# Refining a Helical Minibinder Against Octopus Profilin

A cysteine sits in a loop of octopus profilin, beside strands that present a phenylalanine, isoleucines and several lysines. Together they form a site where nonpolar surface lies next to positive charge. Profilin, an actin-binding protein, is the target here, and the binder is a miniprotein of 84 residues.

Target sequence: MSWEDWGRCLKETQTGAIAANECGIYSLEGLPWYTSNKQLDSETVKELAKVFSDASVCSVMYRGSKYFKIQIDENMAKFKCSERGLVVGLGNGFILVAETDGPSNPLCNCVVALNHVLQALNNAQIGQ

Starting binder sequence: GSRESSFTAEDMAEYIKILEEYFDKGDFDAIAYLLGTLLNVIRDDKELRKILRKMFKAAKRGDKSGVRKFLRALKRYVRKKMRQ

A model of the two together, with the target as the first chain:
Amino acid sequence: MSWEDWGRCLKETQTGAIAANECGIYSLEGLPWYTSNKQLDSETVKELAKVFSDASVCSVMYRGSKYFKIQIDENMAKFKCSERGLVVGLGNGFILVAETDGPSNPLCNCVVALNHVLQALNNAQIGQ
Amino acid sequence: GSRESSFTAEDMAEYIKILEEYFDKGDFDAIAYLLGTLLNVIRDDKELRKILRKMFKAAKRGDKSGVRKFLRALKRYVRKKMRQ
């Protein structure tokens, strides 16, 4: 699969449900492997990754807006900014980013789509 | 510094907006997840932690009136902190 194919898998679940409005796939160093919109700078990518190692972080700055952490586990973090949502996935050597602009792109669908891509890329050892 | 997380009253006010959205939808699982996340962030404010723990217990048992009560208590706490 191409990187654009993986981008499509973040925007739509395997069952065809609408997921992320915009997404990106980055190395842990912040190099873009795929972006559907303007790429994030490397410092933003690194700050997103830090959420998984620093439990005291309650928020992140993402594209000029403050997003508040609402749920996190060892490899996925969910954030909200008003009606907008953000899901970040921590893979083996990579970061997945999926954002939604409101109810038409439900955050729960972004989580399902992101988890699928996260598992597939980890199984393929892409970040290795 | 910023790594020690200067969790502010303004930050809590934003979380209250999210909690109200979930409360209006009746999504007590989302409320419980959010409160669990907050209890991992907030380490040193005993009064705040007490309110959050009570609301968490109410959400886990589906107690709508309990969640509403502690959400009101949380709002009062934040207004007090913003005056300081």

The binder's first helix lies across target Phe68 and Ile70 and forms salt bridges with target Lys66 and Lys80. Its second helix meets target Cys58 and the strand from Lys69 to Gln71. All structures and binding outcomes here are computer predictions, not measurements, with designs compared by a model's score for the interface.

Each step makes one replacement in the current lead, meaning the best design so far, which at first is the starting binder.

## Step 1: Glu21Asn

Binder Glu21, on the first helix, forms a salt bridge with target Lys80 but also lies near the like charge of target Glu83. With asparagine in its place, predicted binding is essentially unchanged, and the replacement is not kept. Asn21 makes a hydrogen bond to Glu83, so the lost attraction may be offset by this bond and by reduced repulsion.

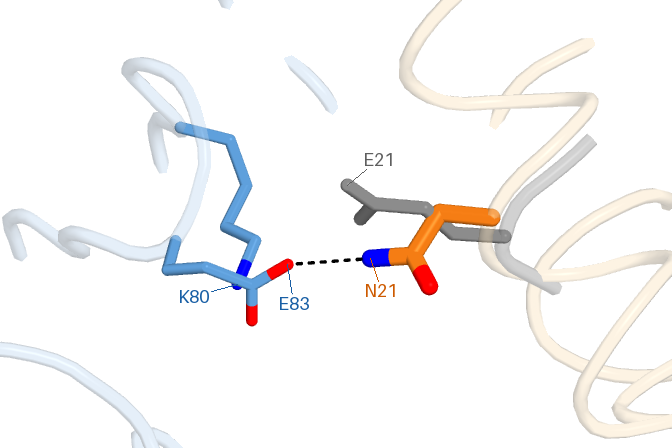
Glu21Asn beside target Lys80 and Glu83, with the old side chain in gray, the new one in orange and target residues in blue. These views use one predicted model apiece and draw its polar contacts as dashes; the description keeps to bonds found in a majority of the models.

## Step 2: Tyr15Phe

Tyr15, in the binder's first helix, rests against target Phe68 and Lys69 and hydrogen-bonds to the backbone of Cys58 and Lys69. Phenylalanine has the same ring without the hydroxyl. The variant is predicted to bind far worse, and the model cannot place it reliably on the target. Since only the hydroxyl differs, its hydrogen bonds probably help fix the binder's orientation.

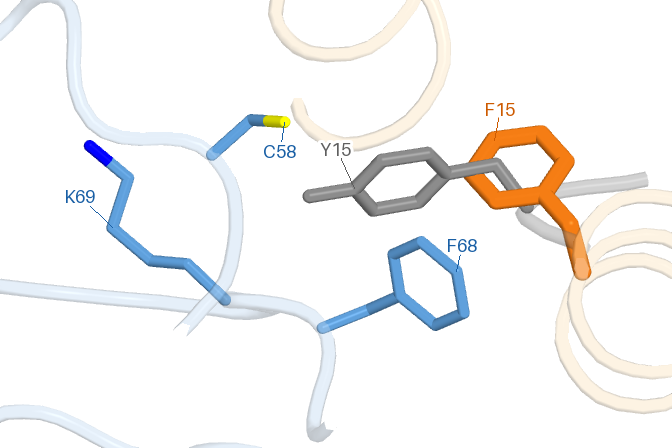
Tyr15Phe with target Cys58, Phe68 and Lys69.

## Step 3: Phe7Gln

Phe7 reaches from a binder loop to lie against target Cys58. Substituting glutamine is predicted to weaken binding, so phenylalanine stays. Gln7 finds no lasting contact, which suggests that a polar amide is a poorer partner than an aromatic ring for the largely nonpolar cysteine.

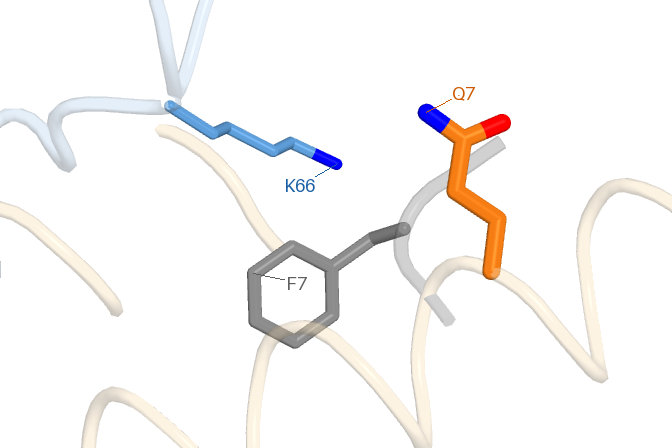
Phe7Gln near target Lys66, with the earlier binder superimposed on the new pose.

## Step 4: Tyr33Ser

On the binder's second helix, Tyr33 leans on target Gln71, and this step exchanges it for the much smaller serine. The variant is predicted to bind more tightly and becomes the current lead. Ser33 only grazes target Ile70 and Gln71, so added contact does not explain the gain. Possibly the bulky ring hinders the helix from settling against the strand.

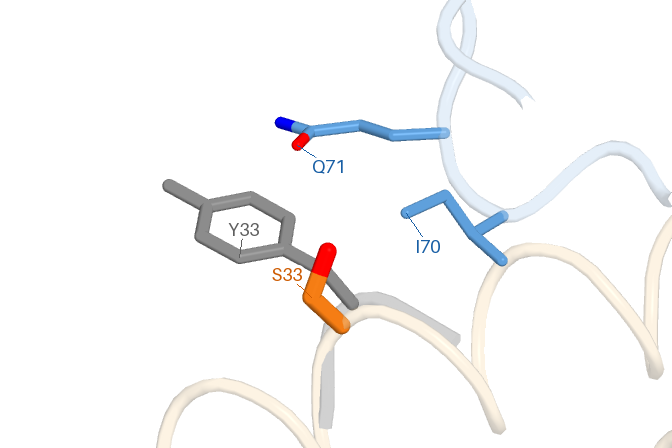
Tyr33Ser with target Ile70 and Gln71.

## Step 5: Leu34Ile

The neighboring binder residue, Leu34, contacts target Ile70. Its isomer isoleucine leaves the design about level by the score and is not adopted. Ile34 still meets Ile70, while binder Ile18 gains packing with target Phe68, and binder Tyr22 with target Ile70 and Lys80. Binder Thr37, however, loses its packing against Ile70 and its hydrogen bond to that residue's backbone. The gains and losses plausibly cancel.

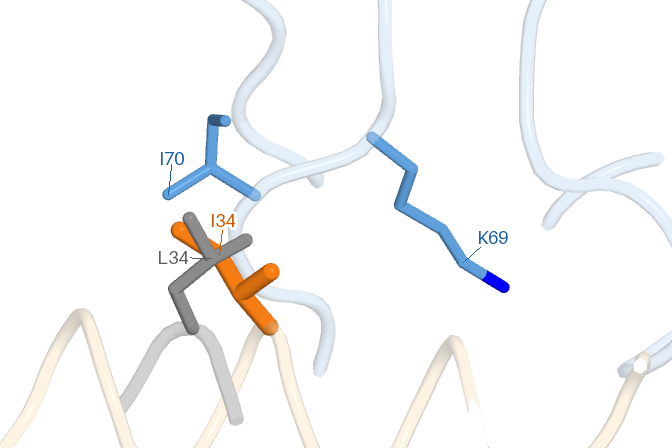
Leu34Ile beside target Lys69 and Ile70.

## Step 6: Asn40Tyr

Asn40, farther along the binder's second helix, just brushes target Ala55. A tyrosine here is far inferior by the score, and the current lead stands. Tyr40 does pack against Ala55, so the contacts do not account for the decline. A large ring may fit poorly beside this target loop.

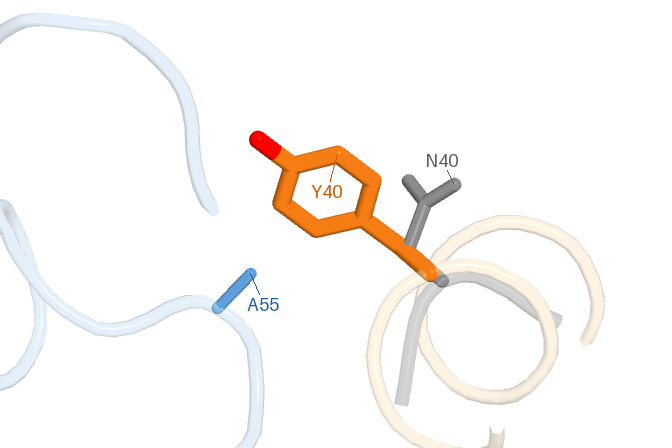
Asn40Tyr with target Ala55.

## Step 7: Tyr15Met

In the current lead, binder Tyr15 lies against target Cys58, Phe68 and Lys69 and retains its backbone hydrogen bonds. Methionine offers a flexible, nonpolar chain instead. The resulting design is predicted to bind much more weakly and has no dependable docking arrangement. Flexibility apparently cannot substitute for a rigid ring that holds a hydroxyl against the target backbone.

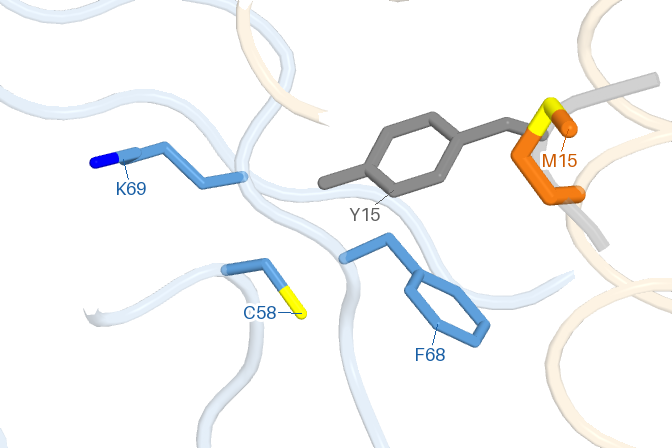
Tyr15Met beside target Cys58, Phe68 and Lys69.

## Step 8: Tyr15Leu

Leucine, a branched residue well suited to helices, now replaces the same binder tyrosine where it bridges target Cys58 and Lys69. This is predicted to weaken binding severely. The binder's position becomes uncertain, consistent with a need for hydrogen bonding that a hydrocarbon side chain cannot meet. Tyr15 remains.

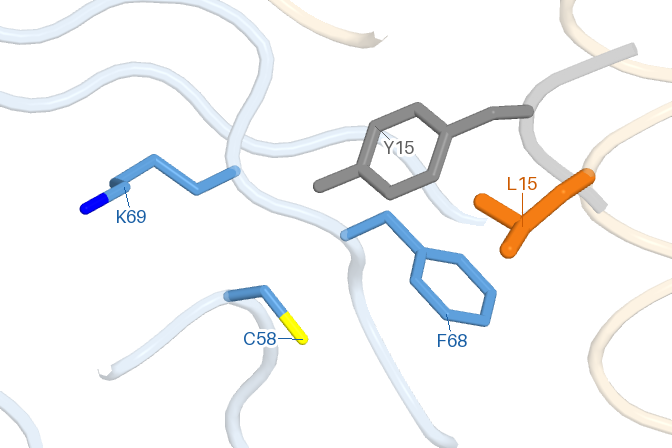
Tyr15Leu with target Cys58, Phe68 and Lys69.

## Step 9: Tyr22Leu

Tyr22, on the binder's first helix, makes only glancing contact with target Ile70 and Lys80. The leucine variant is predicted to bind far worse and is set aside. Leu22 has no persistent contact, and binder Ile18 no longer packs against Lys80. The tyrosine may support the packing around it, contributing more than its light touch suggests.

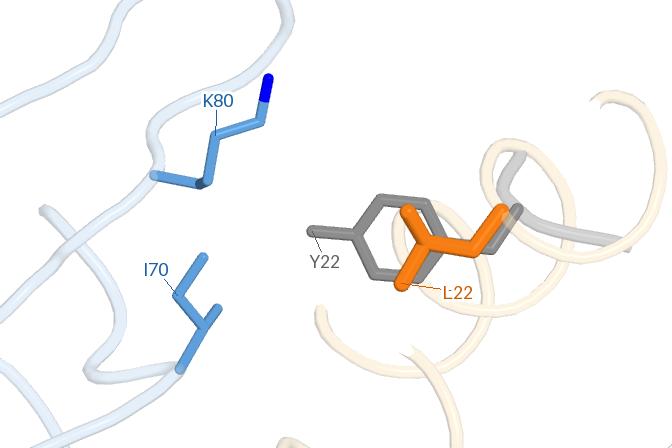
Tyr22Leu near target Ile70 and Lys80.

## Step 10: Glu14Tyr

Binder Glu14 lies along target Phe68 from the first helix, so this replacement brings one aromatic ring up to another. By the score, the result is greatly inferior, and glutamate is retained. Tyr14 still meets Phe68, but the salt bridge from binder Glu21 to target Lys80 disappears. Giving up that bridge is tolerated in step 1, so its loss here may be a symptom of the ring shifting the helix.

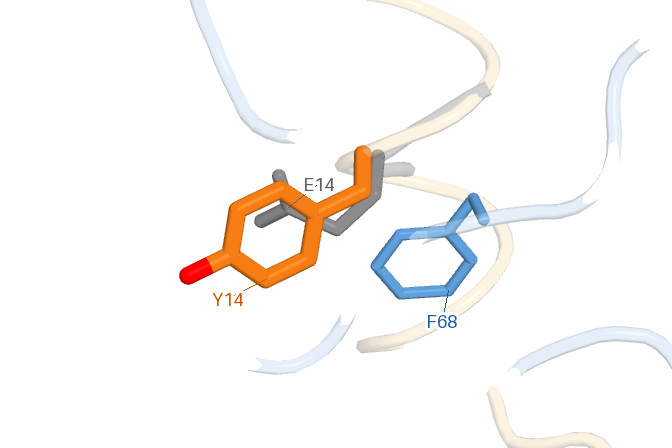
Glu14Tyr with target Phe68.

## Step 11: Asn40Trp

Tryptophan, the largest side chain, takes the place of binder Asn40 and its faint contact with target Ala55. The design is predicted to bind worse than the current lead. Trp40 likewise only skims Ala55, apparently adding bulk without useful packing. The penalty is smaller than for tyrosine, so size alone is not the explanation.

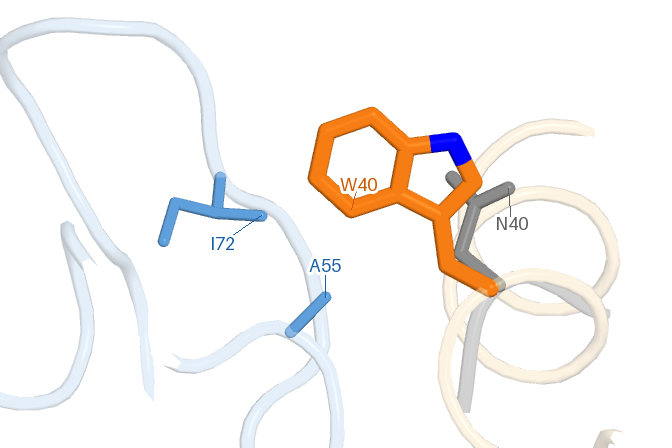
Asn40Trp near target Ala55 and Ile72.

## Step 12: Ser5Asn

Ser5, in the loop near the binder's amino terminus, lightly touches target Ser56. Asparagine makes no appreciable difference to predicted binding, and the current lead is unchanged. Asn5 holds no steady contact, implying that the original touch contributes little.

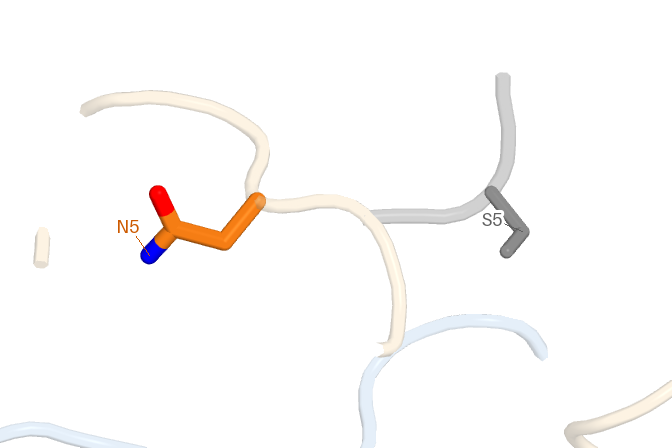
Ser5Asn, with the earlier binder overlaid on the new pose and no target residue near enough to draw.

## Step 13: Val41Ile

Val41, on the binder's second helix, sits against target Cys58. Isoleucine keeps its branched shape and adds a carbon. The replacement is predicted to strengthen binding, and it joins Ser33 in the current lead. Ile41 keeps the Cys58 contact and also reaches target Lys69. The longer side chain probably fills space between loop and strand, where the hydrocarbon stem of a lysine can serve as a packing surface.

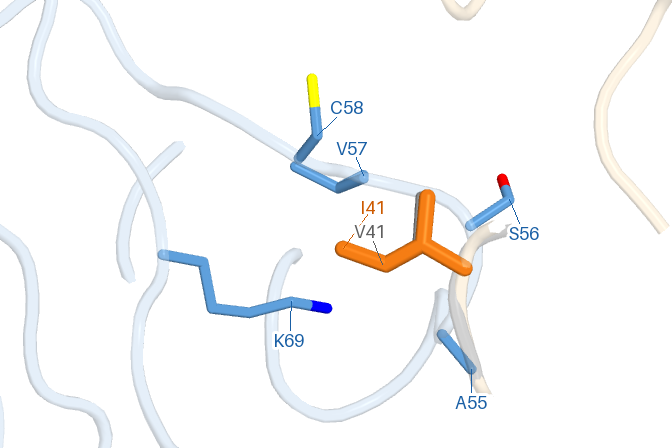
Val41Ile with target Ala55, Ser56, Val57, Cys58 and Lys69.

## Step 14: Phe7Glu

This step puts a negatively charged glutamate in place of binder Phe7, the loop residue resting on target Cys58. The variant is predicted to bind more weakly and is dropped. Like glutamine, Glu7 makes no sustained contact, despite the site's lysines. Lost nonpolar packing is the likely cost in both cases.

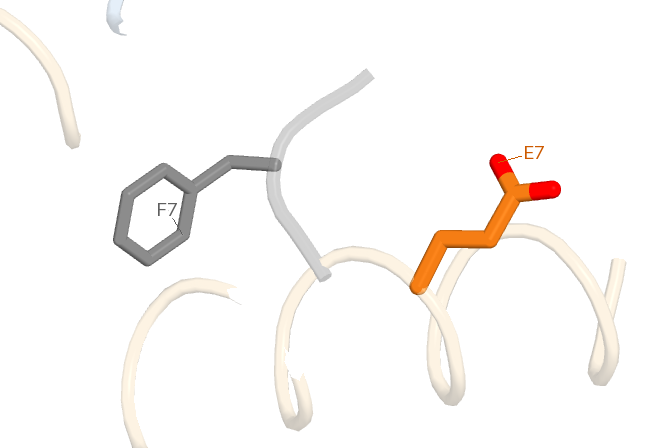
Phe7Glu, with the earlier binder superimposed on the new pose and no target residue within drawing range.

## Step 15: Ser5Gly

In the current lead, binder Ser5 has no stable contact with the target. Glycine removes its side chain and frees the backbone. The two designs are predicted to bind about equally well, so serine stays. Gly5 is similarly unengaged, which suggests that this position lies outside the working interface.

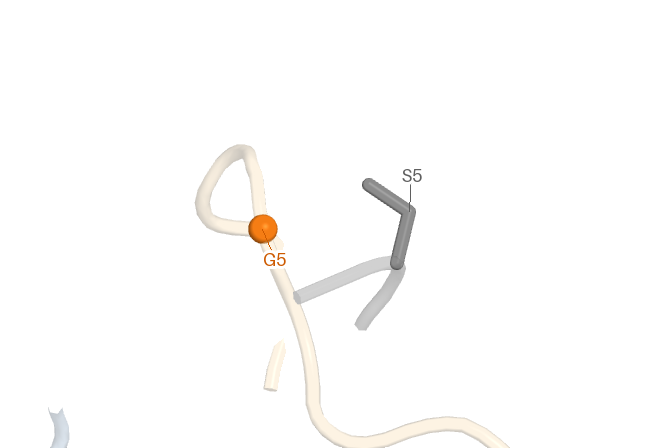
Ser5Gly, with the earlier binder laid over the new pose and no target residue close enough to show.

## Step 16: Glu4Pro

Glu4, in the same binder loop, also lacks a regular partner on the target. Proline removes its charge and restricts the backbone. The design is comparable by the score and does not displace the current lead. Pro4 does come to rest against target Lys66, but a contact from a presumably mobile end of the chain seems to add little.

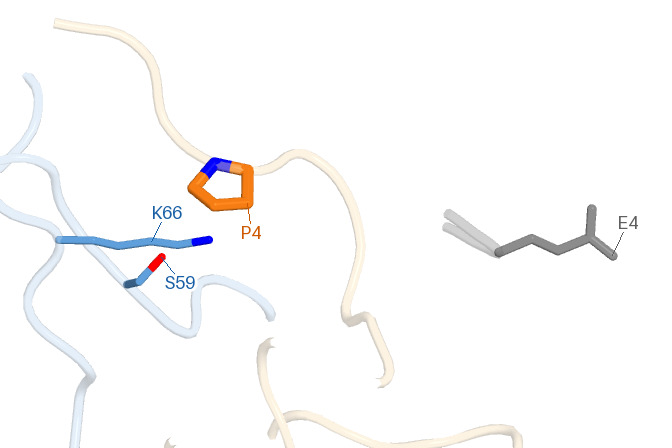
Glu4Pro near target Ser59 and Lys66, with the earlier binder overlaid on the new pose.

## Step 17: Tyr15Val

Compact valine replaces binder Tyr15, which packs among target Cys58, Phe68 and Lys69 and bonds to the backbone there. The variant is predicted to bind far more weakly, and no trustworthy pose emerges. Valine lacks both the reach and the hydroxyl that the tyrosine appears to use as an anchor, and it is not kept.

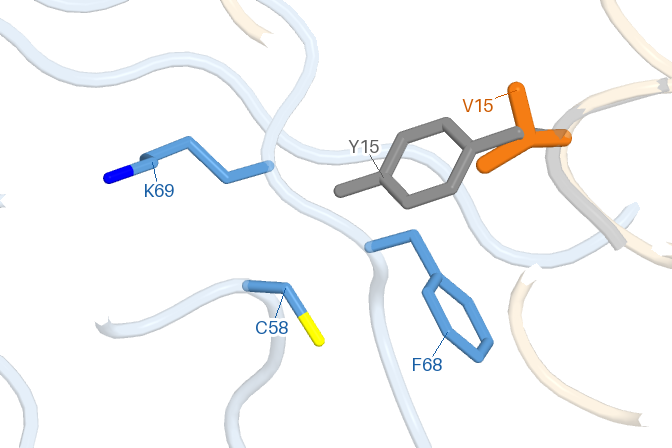
Tyr15Val with target Cys58, Phe68 and Lys69, the variant superimposed on the earlier design's pose.

## Step 18: Leu34Ala

Binder Leu34, the second-helix partner of target Ile70, is trimmed to alanine. This design is far inferior by the score, so leucine remains. Ala34 still touches Ile70, and binder Phe7 and Ile18 gain contact with target Phe68. However, binder Asp11 stops packing against target Cys58, while binder Tyr15 loses its hydrogen bond to the Cys58 backbone and its packing with target Lys69. Leucine's volume may prop the binder at the angle that Tyr15 needs.

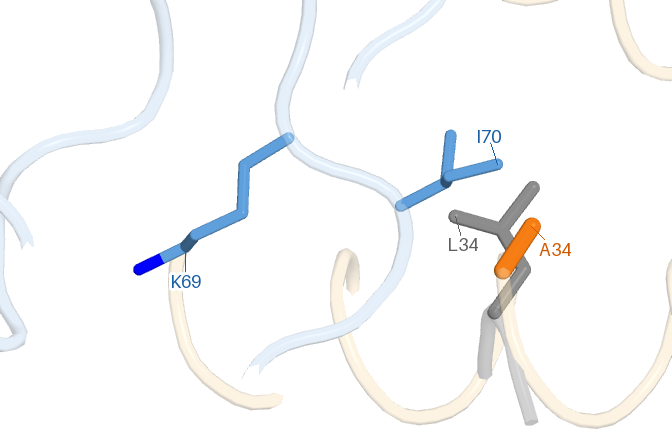
Leu34Ala beside target Lys69 and Ile70.

## Step 19: Tyr22Glu

Binder Tyr22 skirts target Ile70 and Lys80, and glutamate introduces a negative charge near that lysine. The replacement is predicted to weaken binding and is not carried forward. Glu22 forms no lasting contact, binder Glu21 loses its salt bridge with Lys80, and binder Asp11 loses its packing with target Cys58. As with leucine, removing the ring seems to unsettle contacts elsewhere.

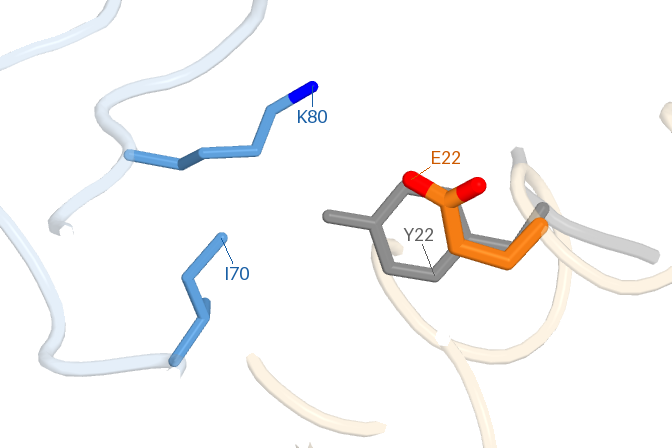
Tyr22Glu near target Ile70 and Lys80.

## The final design

The best design is Tyr33Ser + Val41Ile. It is predicted to bind far better than the starting binder, and its interface is modelled with confidence.

Final binder sequence: GSRESSFTAEDMAEYIKILEEYFDKGDFDAIASLLGTLLNIIRDDKELRKILRKMFKAAKRGDKSGVRKFLRALKRYVRKKMRQ

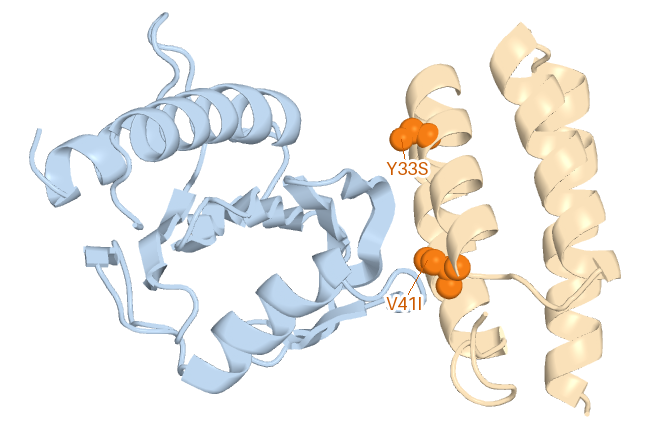
The whole final complex, with the target in pale blue, the binder in pale orange and the side chains changed by Tyr33Ser + Val41Ile as orange spheres.

## What this target wants from a binder

Above all, the predictions favor tyrosine at binder position 15, packed among target Cys58, Phe68 and Lys69 and hydrogen-bonded to the target backbone. Around it they favor nonpolar side chains of suitable size: phenylalanine at 7 against Cys58, isoleucine at 41 spanning Cys58 and Lys69, and leucine or isoleucine at 34 against target Ile70. Small serine is preferred to tyrosine at 33, whereas tyrosine is preferred at 22 despite its slight contact.

The modelled interface also includes salt bridges from binder Asp11 and Glu21 to target Lys66 and Lys80, respectively, although asparagine serves about as well at 21 in the starting design. Binder Ile18 and Thr37 add packing at target Ile70, and Thr37 bonds to its backbone. Positions 11, 18 and 37 are untested, so their preferences remain open.

The predictions argue against losing the hydroxyl at binder position 15, placing glutamine or glutamate at 7, shrinking 34 to alanine, removing the ring at 22, or introducing bulky aromatics at 14 or 40. Loop positions 4 and 5 tolerate the replacements tried, with no predicted gain.